Mutations in an antibody Fv designed against dephospho-CoA kinase

Target, dephospho-CoA kinase from Gammaproteobacteria: MADFIVGLTGGIGSGKTTVANLFAELGISLVDADIIARDVVAKGSTGLIKIVEHFGADTLLADGNLDRSKLRDKIFSDDSERVWLNNLLHPMIRESMLQQCKDAQTDYVIMVVPLLFENGLDRLVDRTLVVDISPKLQQQRTISRDAVTAEQVKNIIGSQASRAEKLSKADDVIDNQGEISALKCKVLALHNFYLKLASNS

Starting Fv: VH: QVQLVQSGAEVKKPGSSVKVSCKASGYTFDDYAISWVRQAPGQGLEWIGGIKPLRDIINYNAKFQGRVTITVDKSTTTAYMELSSLRSEDTAVYFCARQGPGRPRDIMGVWGQGTTVTVSS VL: DIQMTQSPSSLSASVGDRVTITCKASQSIDDLLAWYQQKPGKAPKFLIYAASNLQSGVPDRFSGSGSGTDFTLTISSLQPEDFATYFCQQHFSYPRTFGQGTKLEIK

In silico complex, binder last:
Amino acid sequence: MADFIVGLTGGIGSGKTTVANLFAELGISLVDADIIARDVVAKGSTGLIKIVEHFGADTLLADGNLDRSKLRDKIFSDDSERVWLNNLLHPMIRESMLQQCKDAQTDYVIMVVPLLFENGLDRLVDRTLVVDISPKLQQQRTISRDAVTAEQVKNIIGSQASRAEKLSKADDVIDNQGEISALKCKVLALHNFYLKLASNS
Amino acid sequence: QVQLVQSGAEVKKPGSSVKVSCKASGYTFDDYAISWVRQAPGQGLEWIGGIKPLRDIINYNAKFQGRVTITVDKSTTTAYMELSSLRSEDTAVYFCARQGPGRPRDIMGVWGQGTTVTVSS
Amino acid sequence: DIQMTQSPSSLSASVGDRVTITCKASQSIDDLLAWYQQKPGKAPKFLIYAASNLQSGVPDRFSGSGSGTDFTLTISSLQPEDFATYFCQQHFSYPRTFGQGTKLEIK
Repeated sequence: MADFIVGLTGGIGSGKTTVANLFAELGISLVDADIIARDVVAKGSTGLIKIVEHFGADTLLADGNLDRSKLRDKIFSDDSERVWLNNLLHPMIRESMLQQCKDAQTDYVIMVVPLLFENGLDRLVDRTLVVDISPKLQQQRTISRDAVTAEQVKNIIGSQASRAEKLSKADDVIDNQGEISALKCKVLALHNFYLKLASNS
Repeated sequence: QVQLVQSGAEVKKPGSSVKVSCKASGYTFDDYAISWVRQAPGQGLEWIGGIKPLRDIINYNAKFQGRVTITVDKSTTTAYMELSSLRSEDTAVYFCARQGPGRPRDIMGVWGQGTTVTVSS
Repeated sequence: DIQMTQSPSSLSASVGDRVTITCKASQSIDDLLAWYQQKPGKAPKFLIYAASNLQSGVPDRFSGSGSGTDFTLTISSLQPEDFATYFCQQHFSYPRTFGQGTKLEIK
């Protein structure tokens, strides 16, 4: 059971997945909040059953999976329905994330959480790691990766916590603005530090 | 608003036990660690141990030689510290403290008012 | 156990003075050091974590610095409400350990 949890986050286009995968290459288990969020509403799940009971069967696609666009439309115009959905899902997601951390057999675990600070999930972890890049590089990488316009990226960045807020809440920062070889060195240094913290827990 | 309210002062004889309570309010109890710290008269602070209720992790200072038990009751949002085989040098003010807001989980950001325990024959 | 040694044990100063208190760890604790203020008959008050990060609501005349084994708390212009006992605490390893305290008295 891993007793030490590192919360990994970063803004869109920061390369947090690249950093997470480098930790996994060193043998560290990842707990991915986005995967868990999908799993709690997957076909056959309790979450999906309760969504259908509340919003109706028109929230299902023909194959029985959740129609995420339809659900999003239903909660967009009605704050009480958004609150109901969040009150349903957030405990399920939180419980699953903590259970996966308990099941991990590595010395520490990385919890990958895109909205770590925005959702208050940083309280679940022992240490926070922010993957940081300049706003300009963030925009460039997001445009090329997601095939979106510069204006669309600017709107997405504006919906997240500011860079300054993330850095002020970070215990550790990885600068992902250089070459991959430099990134690997930074990850290795943090890995050795986290092994020390985990053995002292 | 976050508040920790401790049980009242205790006078105990050597060899007995004391159990101090710490009632927490104003936050989600399971999300934050609770530490116990004592301060003998005119002395510094000594960390006794702590508990992380969300993950059922307990850490003790080995100095207390297995004489201390830290527990929580999640239904009443109350933490407890029991110290057994009391000695005169256990006379102190006992504080509970909750993890502060922000990152270092073991920083004692919110403190109870303290419970005076006097051990005398 | 990591031993925390504070200097000085007590200090007399006047309002307006610049005050420096040091804390030394028996081994490297990186920057994982906290500072607390305690007034007589009261519970300690959290001031600083990770050597230099001020808790919200702490006056900016307080500052902390250091890493490794040597740490410093500085009060740039002492105010009447700052007369108290100050403790450092390492949050690097278990057991958590405190310095013995520094009593700051009015001259």

The site combined helical residues of the target, including Asp122, Arg123, Leu124, Phe193, Leu197 and Asn200, with strand residues such as Ile5 and Arg127 and the acidic loop residues Asp3, Asp126 and Asp171. In the starting design, the heavy chain met the charged part of this surface, largely through salt bridges, while the light chain lay against the stretch from target Phe193 to Ser201.

Residues are numbered sequentially along each chain, not by an antibody convention. All structures were modeled, so every binding effect below is a prediction rather than a measurement.

Trial 1. For heavy-chain R103H, the computed result was weaker binding to the target. Arg103, in CDR-H3, had formed a salt bridge with target Asp171, whereas the histidine variant could not be placed reliably. Histidine is shorter and mostly uncharged at neutral pH, so it was probably a poor partner for that carboxylate. The starting design remained the parent sequence.

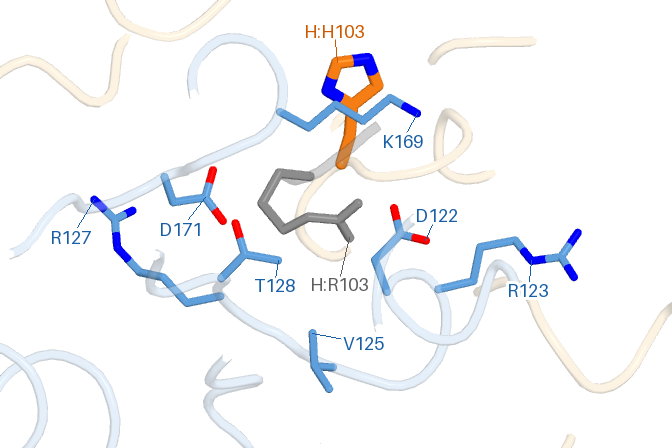
Heavy-chain R103H laid onto the parent's pose, with the old side chain gray, the new one orange and target residues, including Asp122, Lys169 and Asp171, blue. Here and below, any dashes link polar atoms that lie close in one sampled model; the text follows the consensus of the predictions, so the two can differ.

Trial 2. Carrying light-chain L32D, the modeled complex appeared less stable than that of the parent sequence. Leu32, in CDR-L1, had only grazed target Arg127 and Leu197, and with aspartate no dependable binding geometry emerged. An acid could in principle have paired with the arginine, but the cost of putting a charge beside the target's leucine may have mattered more. Leu32 was kept.

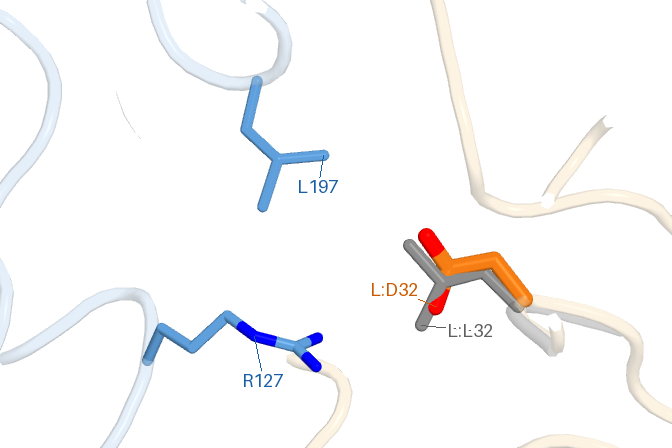
Light-chain L32D laid onto the parent's pose, with target Arg127 and Leu197.

Trial 3. The light-chain S93P variant was predicted to lose affinity for the target. Ser93, in CDR-L3, had rested against target Asn200, and the proline variant's placement was uncertain. Proline restricts the backbone and removes its amide hydrogen, which may have disturbed the loop's fit. The mutation was dropped.

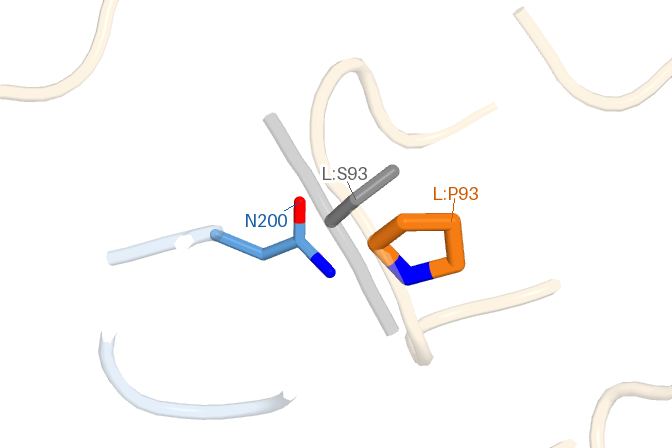
Light-chain S93P with target Asn200.

Trial 4. After heavy-chain I57K, the binder showed a predicted gain in affinity over the parent sequence. Ile57, in CDR-H2, had simply packed against target Asp3. Lysine preserved that packing and added a hydrogen bond to the Asp3 backbone. A flexible, positive side chain probably suited this acidic loop residue better than a branched hydrocarbon did. I57K was carried forward.

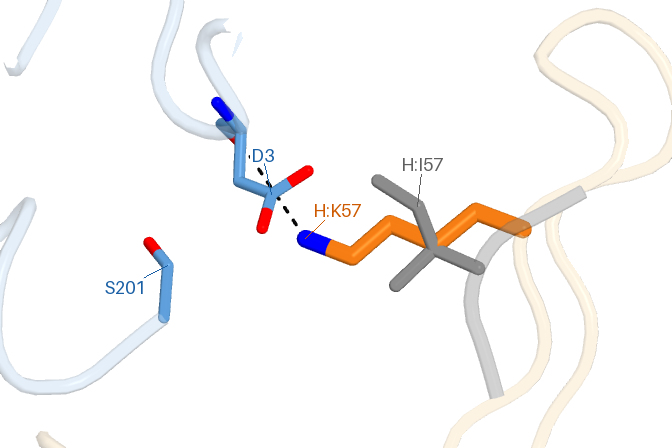
Heavy-chain I57K with target Asp3 and Ser201.

Trial 5. Tighter binding to the target was computed for heavy-chain G102Q. Gly102, in CDR-H3, had made no consistent contact, whereas glutamine lay against target Asp122 and hydrogen-bonded to it. Heavy-chain Leu54 and Pro101 also came to pack against target Arg123, and heavy-chain Arg105 recovered a hydrogen bond to the target Val125 backbone seen in the starting design. The amide seemed to fill an unused polar spot and may have settled its neighbors. G102Q joined the parent sequence.

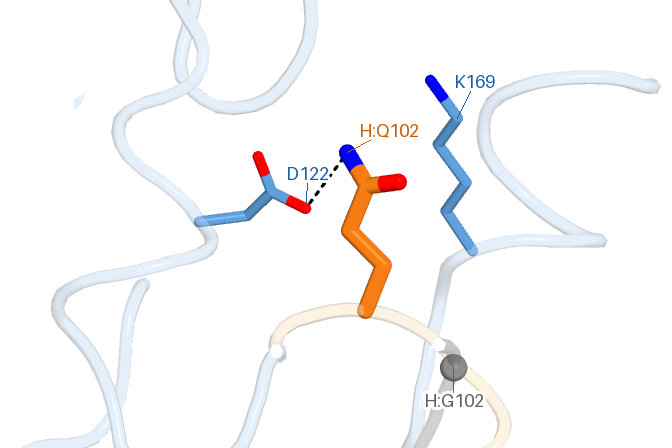
Heavy-chain G102Q with target Asp122 and Lys169.

Trial 6. With light-chain Y94K, the modeled complex looked less stable than the parent's. Tyrosine and lysine at this CDR-L3 position both made a backbone-to-backbone hydrogen bond with target Asn200 and leaned on target Ser201. The contacts therefore did not explain the loss. Tyr94 was retained.

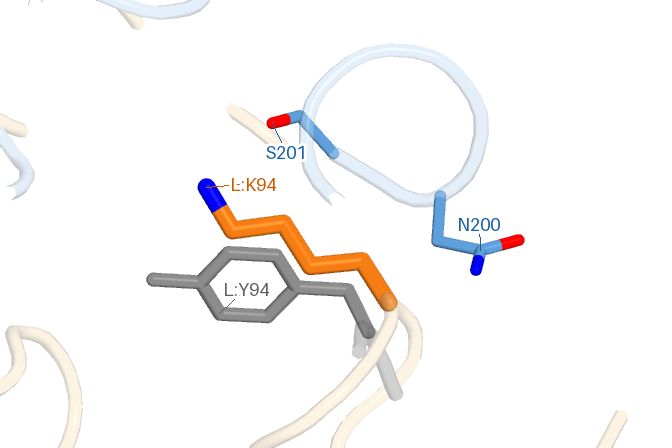
Light-chain Y94K with target Asn200 and Ser201.

Trial 7. The heavy-chain L54F variant was expected to lose affinity. Leu54, in CDR-H2, had nestled against target Arg123 and Leu124, but phenylalanine only brushed target Arg94, Leu98 and Leu124. Heavy-chain Gln102 lost its hold on target Asp122, and heavy-chain Asp31 stopped packing against target Arg123. New salt bridges, from heavy-chain Asp31, Lys57 and Arg103 to target Arg94, Asp3 and Asp122 respectively, apparently did not compensate. The bulkier ring probably fitted poorly and shifted the surrounding interface, and Leu54 was kept.

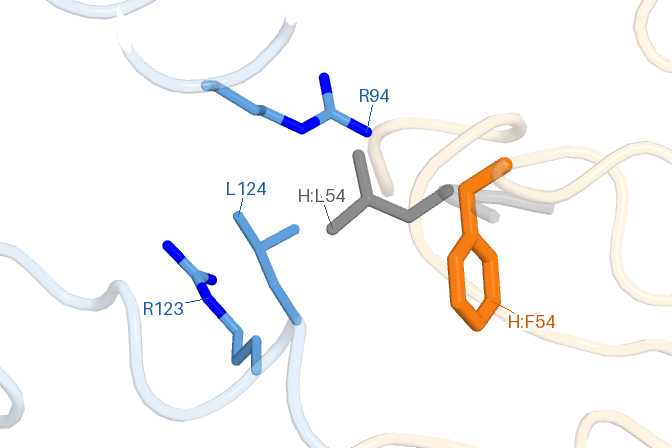
Heavy-chain L54F with target Arg94, Arg123 and Leu124.

Trial 8. After heavy-chain R55N, the binder showed a large predicted loss in affinity relative to the parent sequence. Arg55, in CDR-H2, had hydrogen-bonded to the backbone of target Asp3, packed against target Ile5 and formed a salt bridge with target Asp126. The asparagine variant had no well-defined position on the target. A short, neutral amide presumably lacked both the reach and the charge to link these residues. The mutation was discarded.

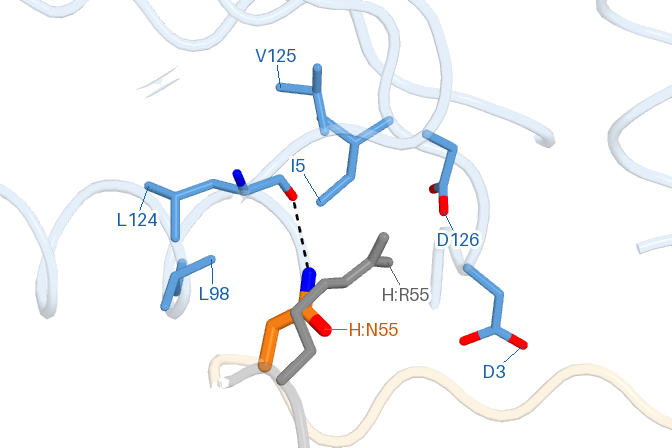
Heavy-chain R55N with target residues including Asp3, Ile5 and Asp126.

Trial 9. For heavy-chain R105Y, the computed result was much weaker binding. Arg105, in CDR-H3, had hydrogen-bonded to the backbones of target Asp122 and Val125, lain against target Asp126 and formed a salt bridge with target Asp171. With tyrosine, the complex could not be modeled with confidence. A neutral ring was likely no substitute for a guanidinium group, which can engage backbone carbonyls and a carboxylate together. Arg105 stayed.

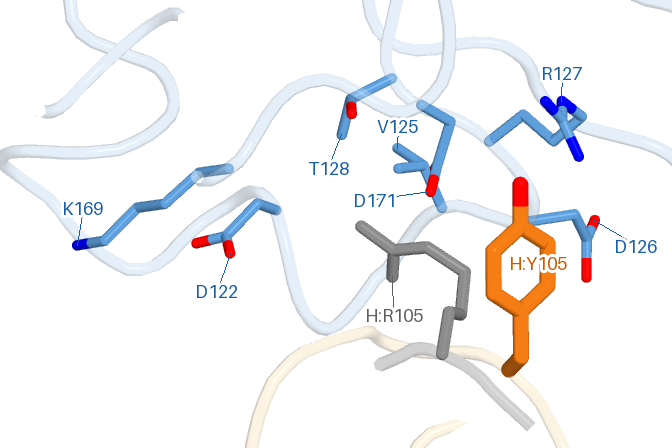
Heavy-chain R105Y laid onto the parent's pose, with target residues including Asp122, Val125, Asp126 and Asp171.

Trial 10. Carrying heavy-chain D31A, the modeled complex appeared far less stable than that of the parent sequence. Asp31, in CDR-H1, had packed against target Arg123 and formed a salt bridge with it. Alanine removed the carboxylate and left the binding arrangement unresolved, suggesting that this basic residue amid the target's acids needed an opposite charge. Asp31 was retained.

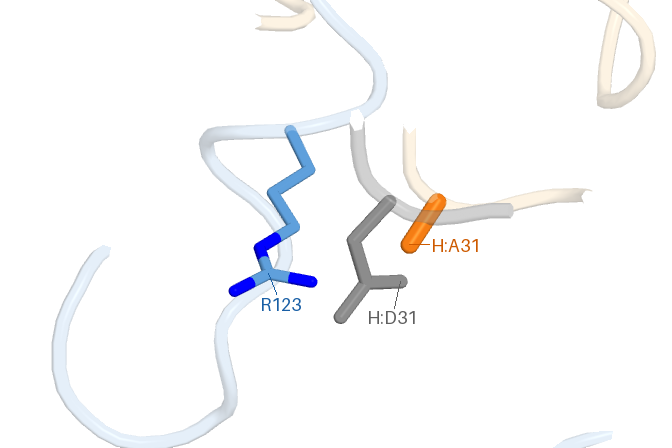
Heavy-chain D31A with target Arg123.

Trial 11. The heavy-chain R105E variant was predicted to suffer a large loss of affinity. The arginine's backbone hydrogen bonds and its salt bridge to target Asp171 gave way to a negative charge close to target Asp126. Target Arg123 also lost its salt bridge with heavy-chain Asp31 and its packing with heavy-chain Leu54 and Pro101, although heavy-chain Tyr32 moved against it. Heavy-chain Lys57 gained a salt bridge to target Asp3, and light-chain Phe92 reached target Asn200. Repulsion probably contributed, but since neutral tyrosine had also fared badly, losing arginine's own interactions seemed the common cause. The parent sequence was unchanged.

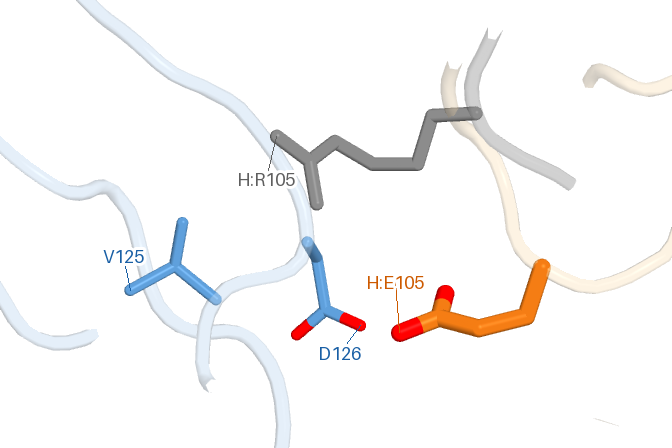
Heavy-chain R105E, with the parent binder laid onto the variant's pose, beside target Val125 and Asp126.

Trial 12. After heavy-chain Q102K, predicted affinity fell far below that of the parent sequence. Gln102 had packed against and hydrogen-bonded to target Asp122, while the lysine variant yielded no trustworthy model of the complex. Lysine might have been expected to pair with that aspartate, so the cause was unclear. Another positive charge may have been unwelcome near target Arg123 and heavy-chain Arg103 and Arg105. Glutamine was kept.

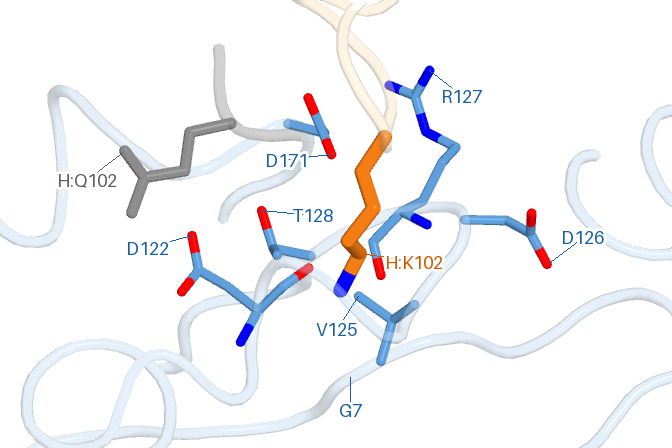
Heavy-chain Q102K laid onto the parent's pose, with target residues including Asp122, Asp126, Arg127 and Asp171.

Trial 13. For heavy-chain I34N, the computed result was tighter binding. Neither isoleucine nor asparagine at this CDR-H1 position made lasting contact with the target. Elsewhere, heavy-chain Arg55 gained a hydrogen bond to the target Leu124 backbone, while heavy-chain Asp31 lost its packing against target Arg123 and heavy-chain Arg105 lost its hydrogen bond to the target Val125 backbone. These mixed changes did not account for the gain, which may have come indirectly through loop positioning. I34N was carried forward.

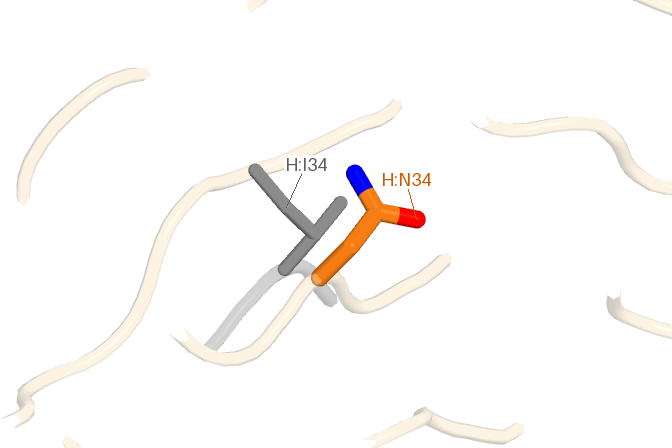
Heavy-chain I34N, with no target residue near enough to be drawn.

Trial 14. With heavy-chain K57N, the modeled complex looked far less stable than the parent's. By this stage Lys57 both packed against target Asp3 and formed a salt bridge with it. Asparagine kept no regular contact, and new packing between light-chain Leu32 and target Phe193 did not appear to offset that. Together with the earlier isoleucine, this suggested that the position rewarded length and positive charge rather than polarity alone. Lys57 stayed.

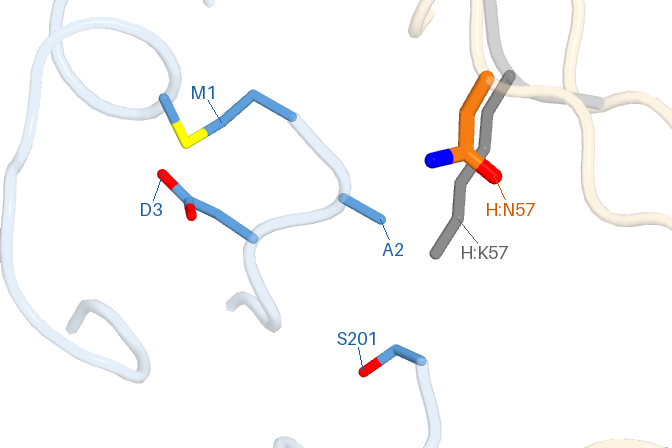
Heavy-chain K57N with target Met1, Ala2, Asp3 and Ser201.

Trial 15. The heavy-chain Q102Y variant was predicted to lose affinity. Like glutamine, tyrosine packed against target Asp122 and Arg123, but it hydrogen-bonded to Arg123 instead of Asp122. Heavy-chain Asp31 also regained its packing against target Arg123. Taken with glycine and lysine, the result suggested that a neutral hydrogen-bond donor positioned to meet Asp122 suited this site best. The mutation was not kept.

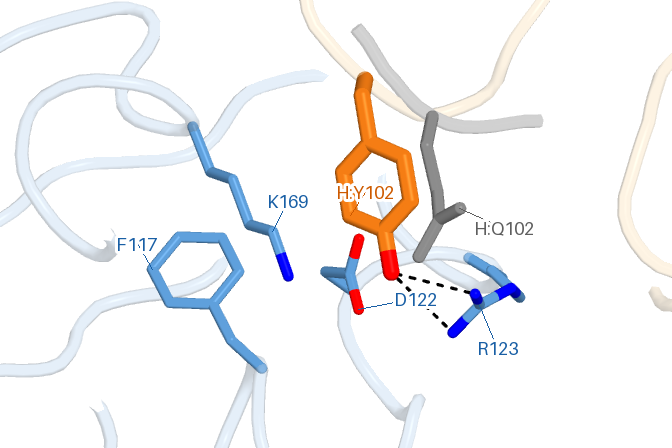
Heavy-chain Q102Y with target Phe117, Asp122, Arg123 and Lys169.

The best design carried heavy-chain I34N, I57K and G102Q. It was predicted to bind far better than the starting Fv, and its interface was modeled with moderate confidence.

Final Fv: VH: QVQLVQSGAEVKKPGSSVKVSCKASGYTFDDYANSWVRQAPGQGLEWIGGIKPLRDKINYNAKFQGRVTITVDKSTTTAYMELSSLRSEDTAVYFCARQGPQRPRDIMGVWGQGTTVTVSS VL: DIQMTQSPSSLSASVGDRVTITCKASQSIDDLLAWYQQKPGKAPKFLIYAASNLQSGVPDRFSGSGSGTDFTLTISSLQPEDFATYFCQQHFSYPRTFGQGTKLEIK

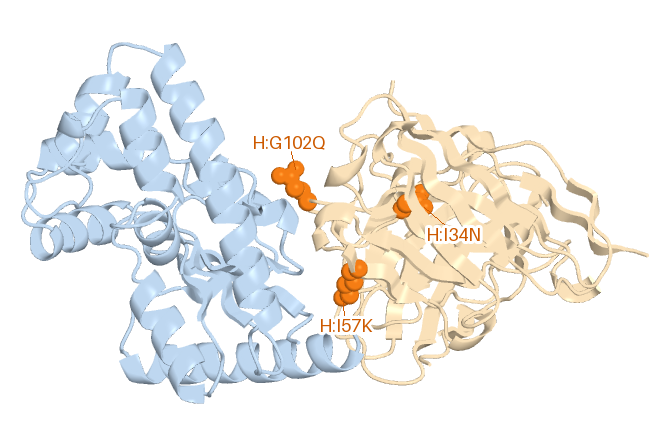
The whole final complex, with the target pale blue, the binder pale orange and the side chains that differ from the start as orange spheres.

The predictions favored a heavy chain that matched the target's charges position by position. Long, basic heavy-chain residues faced the target's acidic loops: Lys57 at Asp3, Arg55 and the untested Lys52 at Asp126, and Arg103 and Arg105 at Asp171, with the arginines also bonding to the target backbone. Heavy-chain Asp31 supplied the acid for target Arg123, heavy-chain Gln102 a neutral amide for target Asp122, and heavy-chain Leu54 a moderately sized aliphatic group for target Arg123 and Leu124. Away from direct contact, asparagine was preferred to isoleucine at heavy-chain position 34. Along the target's C-terminal stretch, the models favored retaining light-chain Leu32, Ser93 and Tyr94.

The predictions argued against shortening, neutralizing or reversing the charged heavy-chain residues that were tested, and against phenylalanine at heavy-chain 54 or lysine or tyrosine at heavy-chain 102. On the light chain, they disfavored aspartate at 32, proline at 93 and lysine at 94.